Mutating a nanobody against an HK97 gp10 family phage protein

The target, an HK97 gp10 family phage protein from Eubacteriales: MAKMSVQGLDEYALRLSNLSKNTGQIVRQAVYEGAGVVADSIKSGLRQIPVDNGRGTEDRKLHGITNRQKADLIDAFGLAPIENRDDYIQTKAGFSGYGKTKSKKYPNGLPNALLMRSVESGTSFRQKTPVVRKAVNRSRKAAVQAMGDKIDELCKEDMK

The starting nanobody: QVQLVESGGGLVQAGGSLRLSCAASRSSIRNYSMGWYRQAPGKQRELVADILRYGIIYYADSVKGRFTIARDNAKNTAYLQMNSLKPEDTAVYYCNAREGFHERDDLWGQGTQVTVSS

Folding the sequences together gives this model.
């Protein structure tokens, strides 16, 4: 019998034992579907980061990022491969690579993950804009619903 | 792939209202995130509102409380209700559809002009 750690699946536990060969794949696909909902929410949030093409200082903090930086963040955002960890299956969302804007301090470009952290948490030169945290909070219920819908869909197909 | 056609634009006095429609064809919008963008002369195109496939909604700060985005999957249509219009809302409004997380194939309508006179 496969052990499932996804919330809202207790009522299906015995039925999924009859489908044991497919349980891991069903849960994996459901987790990815739910993560996709959260990722969509994050991407929409990225599009709404204010544009500030100016120069940040402690006396004039940036309210946002440049147009190029926003495009770079949107392109860099992605979901990691599914991981199986003890009693749960997960994926992570993150920002890869380097932005295309180069500087003396960052001759290969600023890492996109570092830029996003500075937007999310703020710095002495950039005002805090917690885009990712807000997007995750807004999408939590929808992600759970999407996972449940996917499990139901796949269980019906497998029972044919 | 889905095709998008906007309608409902026009000339309106400040304080008035307009309702934009984005009718989709050839495919259902059920699995699409739908958005409205606008572009004023000499400015870059900006996101006005998004409605994702599970009903998660985002608004630009400049339109919060005045604009309402909605979708009707049965009618294959997205809507933008614009109330308390201001001259700065004058722009060409574009409907956008994005399939899934990857959004590789952004789909755009031709746009509809909204003009708000003072």
């Amino acid at each position: 019998m496969a052990k499932m750690s996804v919330q809202g699946l207790d009522e299906y536990a015995l039925r999924l034992s009859n489908l044991s060969k497919n349980t891991g794949q069903i849960v994996r696909q459901a987790v990815y579907e739910g993560a996709g909902v959260v990722a969509d929410s994050i991407k929409s949030g990225l599009r709404q980061i204010p544009v500030d093409n100016g120069r940040g200082t402690e006396d004039r903090k940036l309210h946002g990022i440049t147009n190029r930086q926003k495009a770079d963040l949107i392109d860099a955002f992605g979901l990691a491969p599914i991981e199986n960890r003890d009693d749960y299956i997960q994926t992570k969302a993150g920002f890869s690579g380097y932005g295309k804007t180069k500087s003396k301090k960052y001759p290969n470009g600023l890492p996109n993950a570092l830029l996003m952290r500075s937007v999310e948490s703020g710095t002495s030169f950039r005002q805090k804009t917690p885009v990712v945290r807000k997007a995750v909070n807004r999408s939590r219920k929808a992600a759970v619903q999407a996972m449940g819908d996917k499990i139901d869909e796949l269980c019906k197909e497998d029972m044919k | 792939q889905v095709q998008l056609v906007e309608s409902g634009g026009g000339l309106v006095q400040a304080g008035g209202s307009l309702r934009l429609s984005c009718a989709a064809s050839r495919s259902s919008i059920r699995n699409y995130s739908m958005g409205w963008y606008r572009q004023a002369p000499g400015k870059q195109r900006e996101l006005v509102a998004d409605i994702l496939r599970y009903g998660i909604i985002y608004y630009a700060d400049s339109v919060k409380g005045r604009f309402t985005i909605a979708r009707d999957n049965a009618k294959n249509t997205a809507y933008l209700q614009m109330n308390s219009l201001k001259p700065e809302d004058t722009a060409v409004y574009y409907c956008n559809a994005r399939e899934g997380f990857h959004e590789r194939d952004d789909l755009w309508g031709q746009g509809t002009q909204v003009t708000v006179s003072s």

The site was mostly helical, with a short strand at target residues Phe77 to Leu79. In the nanobody's CDR2, Asp50 hydrogen-bonded to target Ser44, Arg53 formed salt bridges with target Glu33 and Asp40, and Leu52, Tyr54, Ile56 and Tyr58 lay against the helices. In CDR3, Phe101 reached the strand. Numbering is sequential along each chain and follows no antibody scheme. All structures and binding changes here were predicted by computation, not observed.

Ser33→Tyr + Tyr54→Leu made predicted binding much weaker than in the starting design. Ser33 had only grazed target Asp40, whereas Tyr54 had rested against target Val37, Ala142, Gln145 and Ala146. The variant could not be placed reliably on the target, so its contacts offered no explanation.

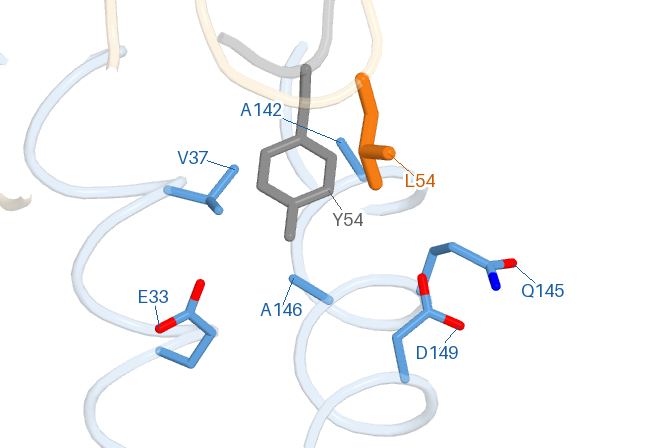
Tyr54→Leu near target Val37, Ala142 and Gln145, with the old side chain gray, the new one orange and target residues blue. Throughout, dashed lines are the polar contacts of just the one model drawn; the discussion ignores those that don't recur across predictions.

Introduced into the running best, still the starting design, Tyr54→Val + Gly100→Arg produced no net change in predicted binding and was not kept. Of the tyrosine's partners, valine retained only target Val37. Arg100 gained a salt bridge to target Glu33, while binder Glu103 lost one to target Arg47. The gains and losses may have cancelled.

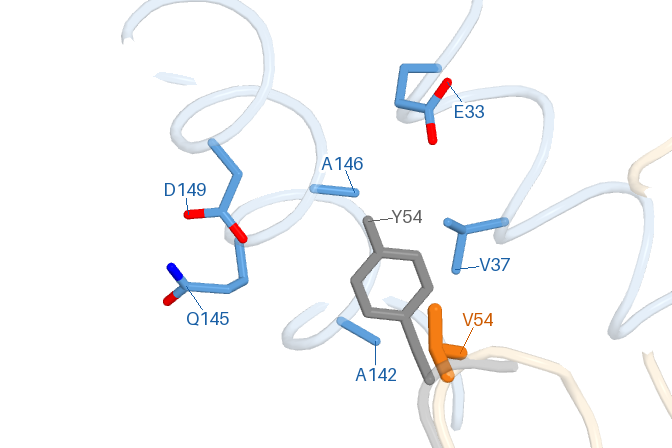
Tyr54→Val with target Glu33, Val37, Ala142 and Ala146.

Asp50→Phe + Gly100→His, compared with the running best, was predicted to reduce affinity sharply. No dependable complex emerged. Phenylalanine cannot reproduce the hydrogen bond from Asp50 to target Ser44, which is one possible cause, although histidine also added bulk near target Asp40.

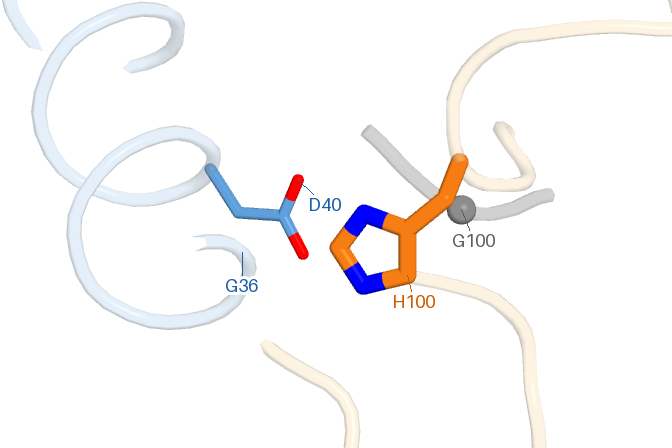
Gly100→His, laid onto the earlier design's pose, beside target Gly36 and Asp40.

The Tyr58→Val + Asp105→Glu variant probably bound more strongly, according to the model, and became the running best. Valine gave up the tyrosine's hydrogen bonds to target Ser41 but stayed against target Gln48 and Arg138. Position 105 made no lasting contact before or after. Elsewhere, binder Gln44 and Ile56 gained packing against target Asn67 and Arg138, respectively, and binder Tyr54 hydrogen-bonded to target Asp149, although binder Glu103 lost its salt bridges. A smaller residue at 58 may have let its neighbors settle closer.

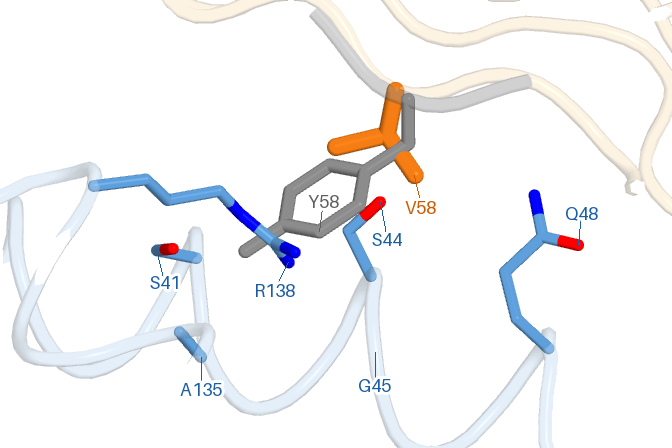
Tyr58→Val among target Ser41, Ser44, Gln48 and Arg138.

Leu52→Tyr + Val58→Thr made modelled binding far weaker and left the binding position uncertain. Leu52 had fitted against target Asp40 and Ser41, where an aromatic ring may be too large. Threonine resembles valine in shape but swaps a methyl for a hydroxyl, which could also have disturbed packing.

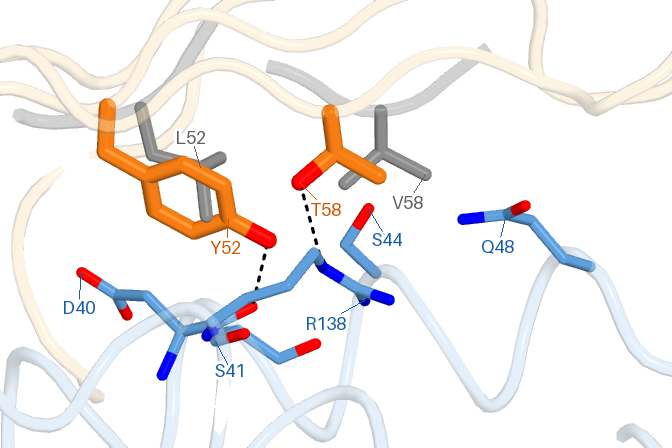
Leu52→Tyr + Val58→Thr with target Asp40, Ser41, Gln48 and Arg138.

Introduced into the running best, Arg98→Met + His102→Ile produced a large predicted loss in binding. Methionine removed a positive charge near target Arg47 and brushed target Asp40 and Lys43. Ile102 settled against target Leu79, and binder Asp106 gained a salt bridge to target Arg47. These changes looked favorable, but binder Tyr54 lost its hold on target Gln145 and Asp149, suggesting a cost elsewhere in the interface.

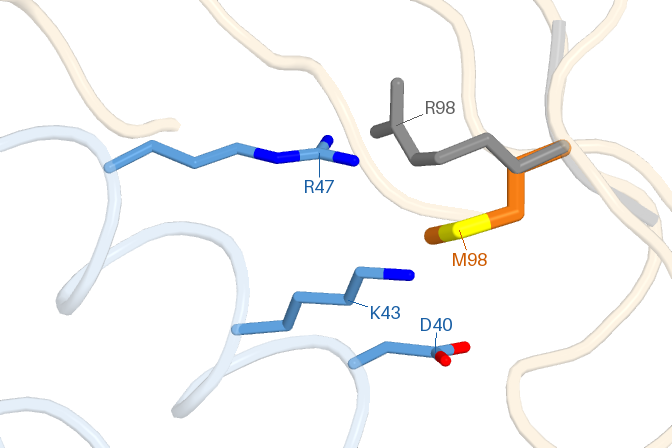
Arg98→Met near target Asp40, Lys43 and Arg47.

Asp50→Val + Ile56→Thr was predicted to lower affinity greatly relative to the running best, and gave no trustworthy complex. Valine removed the group that hydrogen-bonded to target Ser44. Threonine offered less nonpolar surface where Ile56 had met target Arg138, Ser139 and Ala142. Either could have contributed.

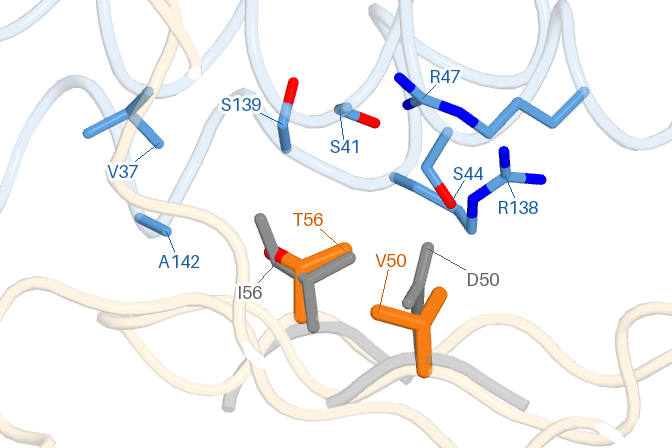
Asp50→Val + Ile56→Thr with target Ser44, Arg138, Ser139 and Ala142.

The Val58→Asp + Glu103→Arg variant was expected to bind much less strongly. Asp58 formed a salt bridge with target Arg138, but binder Ile56 lost contact with that arginine, and the backbone of binder Tyr59 lost its hydrogen bond to target Gln48. Position 103 had no steady partner in either form. The new charge pair may not have repaid the lost packing and the cost of stripping water from a carboxylate.

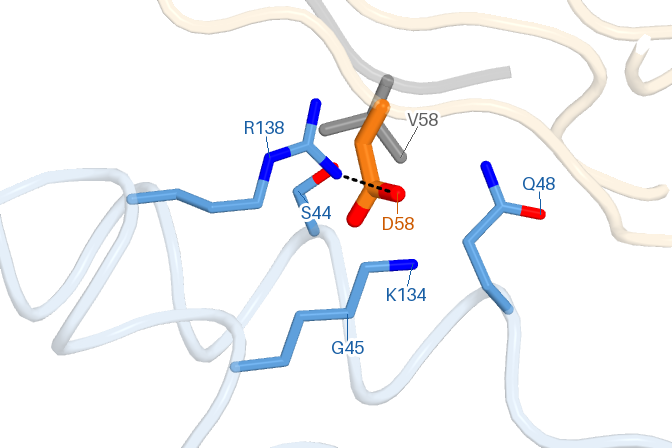
Val58→Asp beside target Gln48, Lys134 and Arg138.

Phe101→Trp + His102→Ile made predicted binding no different, so the running best stood. Tryptophan kept the backbone hydrogen bond to target Asp40 and contact with target Gly36, Ala39 and Leu79, but lost target Lys43, Phe77 and Gly78. Ile102 only skimmed the target. A new salt bridge from binder Asp106 to target Arg47 may have compensated. Tolerance of Ile102 here suggested that Arg98→Met was the likelier source of the earlier loss.

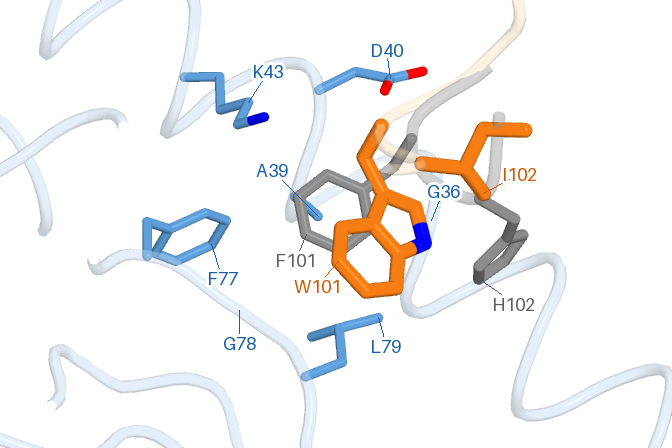
Phe101→Trp + His102→Ile with target Ala39, Lys43, Phe77 and Leu79.

Placed in the running best, Val58→Asp + His102→Gly produced a steep drop in computed binding, with no reliable bound structure. Aspartate again replaced a nonpolar contact with a charge. His102 had been at the fringe of target Tyr32 and Leu79, and glycine may have loosened its loop.

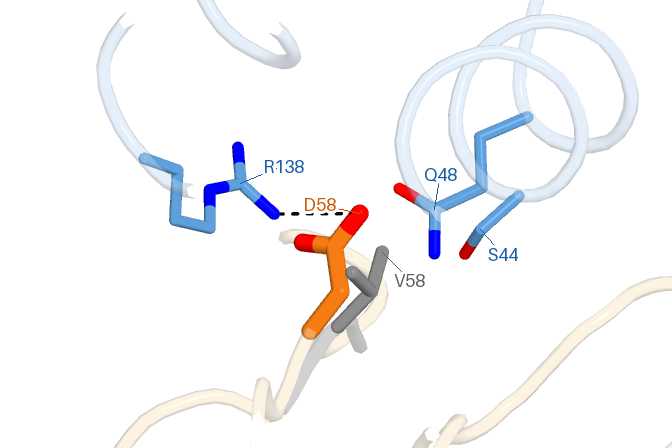
Val58→Asp with target Ser44, Gln48 and Arg138.

Tyr54→Ile + Tyr59→Phe, compared with the running best, was predicted to reduce affinity severely, and the model found no convincing placement. Tyr59 had bonded to target Gln48 through its backbone, which phenylalanine retains. That pointed tentatively to position 54, where isoleucine lacked both the ring and the hydroxyl that had reached target Asp149.

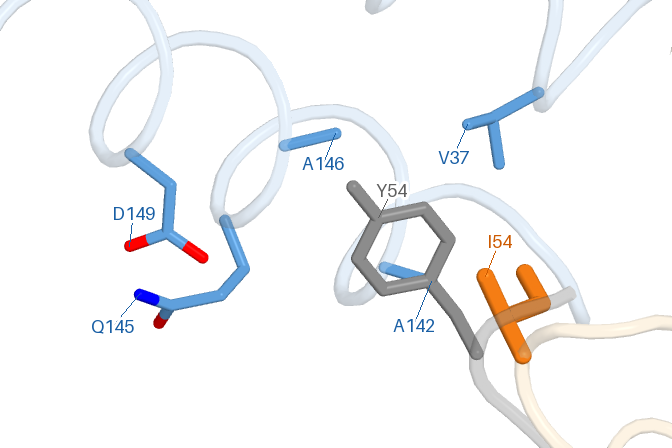
Tyr54→Ile near target Val37, Gln145 and Asp149.

The Gly100→Ser + Arg104→Pro variant probably bound more strongly, as modelled, and was carried forward. Ser100, like glycine, only grazed target Asp40, and position 104 had no persistent contact either way. However, binder His102 now hydrogen-bonded to target Tyr32 and lay against target Gly36, while binder Tyr37 met target Arg47. Both mutations restrict backbone freedom, so together they may have steadied CDR3 in a useful shape.

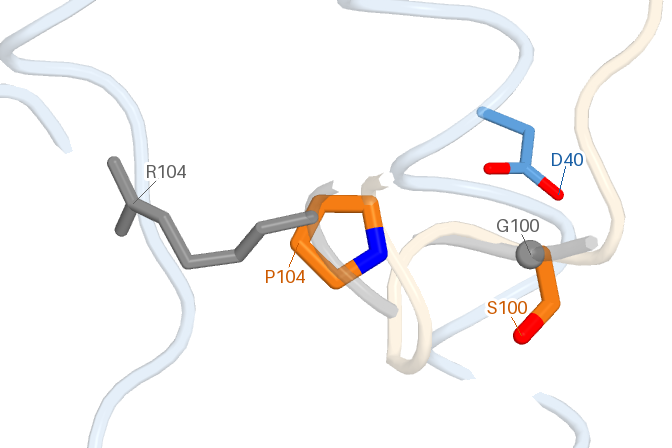
Gly100→Ser + Arg104→Pro with target Asp40.

Tyr54→Ile + Asp106→Gln made predicted binding much weaker. Isoleucine reached only target Ala142 within the patch the tyrosine had covered, and binder Ile56 lost contact with that alanine. Position 106 remained marginally in touch with target Arg47. Thinner CDR2 packing was a plausible cause, though the lost charge at 106 could also have mattered.

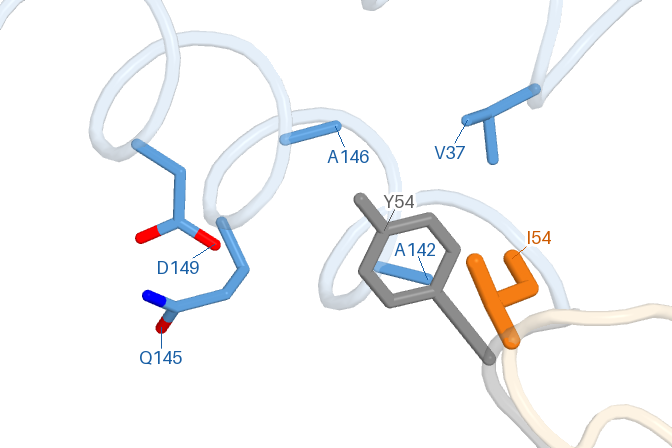
Tyr54→Ile with target Val37, Ala142, Gln145 and Ala146.

Introduced into the running best, Arg98→Glu + Ser100→Lys produced a loss in predicted binding. Glu98 formed salt bridges with target Lys43 and Arg47, and Lys100 paired with target Glu33 while approaching the like charge of target Lys150. Meanwhile, binder His102 left target Tyr32 and Gly36 for Leu79, and binder Tyr37 parted from target Arg47. The added salt bridges apparently did not outweigh these disturbances.

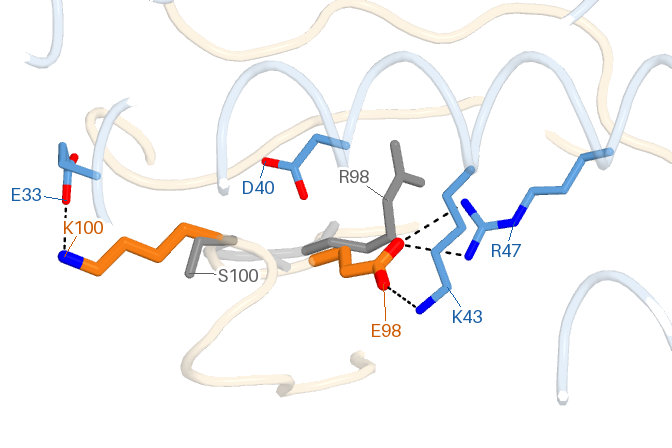
Arg98→Glu + Ser100→Lys among target Glu33, Asp40, Lys43 and Arg47.

Glu99→Gly + Phe101→Tyr was predicted to enhance affinity over the running best, and the variant took its place. Tyr101 kept the ring contacts with target Ala39, Phe77, Gly78 and Leu79, though not Gly36 or Lys43, and added a hydrogen bond to the backbone of target Leu79. An exposed strand backbone is a natural partner for a hydroxyl. Position 99 made no stable contact before or after, but glycine may have helped the loop adjust, so neither mutation could take sole credit.

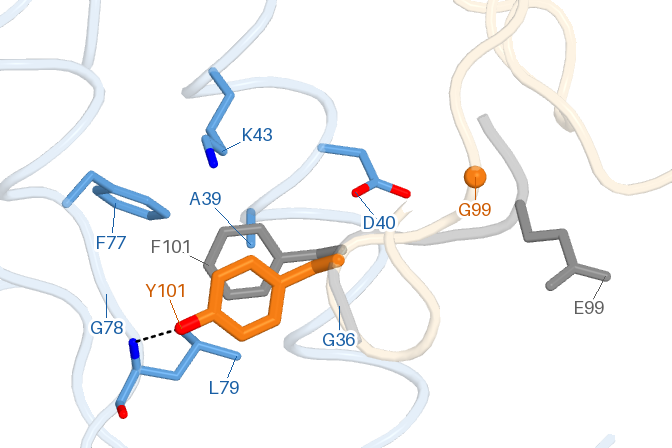
Glu99→Gly + Phe101→Tyr with target Ala39, Phe77, Gly78 and Leu79.

The Asp50→Leu + Ser100→Tyr variant was expected to bind far less strongly, and its position on the target was unresolved. Leucine is close to aspartate in size but cannot hydrogen-bond to target Ser44 through its side chain. A ring at 100 may also have fitted poorly near target Asp40.

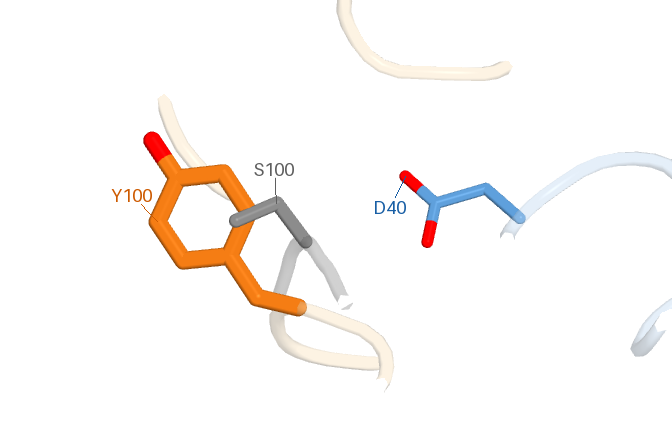
Ser100→Tyr beside target Asp40.

Leu52→Gln + Tyr59→His made computed binding weaker. Gln52 lay against target Asp40 and Ser41 just as leucine had, and position 59 still only brushed target Gln48. The contacts did not explain the loss.

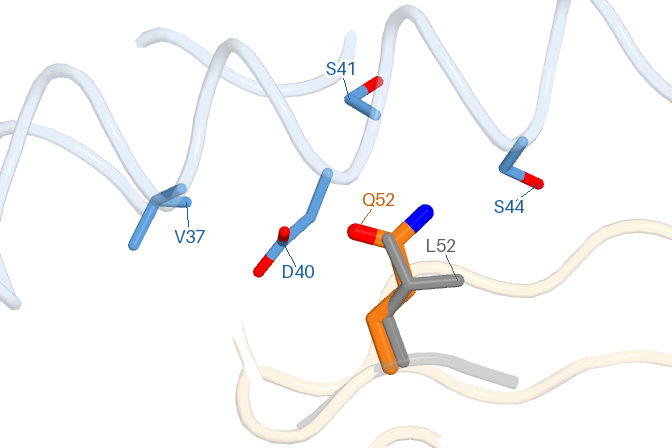
Leu52→Gln with target Val37, Asp40, Ser41 and Ser44.

Added to the running best, Asp50→Thr + Tyr54→Phe produced a large loss in predicted binding. Despite its hydroxyl, Thr50 did not keep the hydrogen bond to target Ser44. Phe54 retained target Val37 and Ala142 but no longer reached Gln145 or Ala146. Both modest substitutions thus shed contacts, and their effects could not be separated.

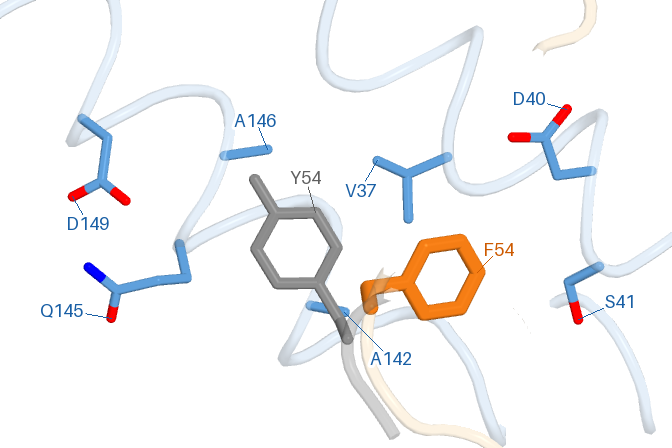
Tyr54→Phe near target Val37, Ala142, Gln145 and Ala146.

The best design overall carried Tyr58→Val + Glu99→Gly + Gly100→Ser + Phe101→Tyr + Arg104→Pro + Asp105→Glu. It was predicted to bind far more strongly than the starting nanobody, with a confidently modelled interface.

Its sequence: QVQLVESGGGLVQAGGSLRLSCAASRSSIRNYSMGWYRQAPGKQRELVADILRYGIIVYADSVKGRFTIARDNAKNTAYLQMNSLKPEDTAVYYCNARGSYHEPEDLWGQGTQVTVSS

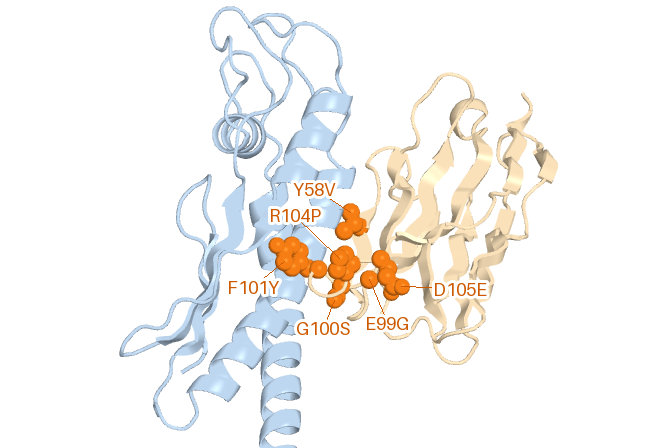
The final complex, with the target pale blue, the binder pale orange and side chains that differ from the start as orange spheres.

Against this target's helices, the predictions favored a binder with Asp50 hydrogen-bonding to target Ser44, Arg53 pairing with target Asp40, and aliphatic side chains at 52, 56 and 58. Tyrosine at 54 gave the broadest coverage around target Val37 and Ala142, although valine was tolerated alongside Arg100. At the strand, they favored an aromatic residue at 101, with tyrosine also bonding to the backbone of target Leu79. They also favored a CDR3 containing Ser100 and Pro104, in which His102 reached target Tyr32.

The predictions argued against replacing binder Asp50, putting tyrosine or glutamine at 52, using leucine or isoleucine at 54, or exchanging Val58 for a small polar or acidic residue. Both variants that replaced Arg98 also fared worse, despite its proximity to target Arg47. Because every mutation came paired with another, these preferences remain inferences. Across the variants, a new salt bridge was a poor guide to predicted affinity when existing packing and hydrogen bonds were lost along with it.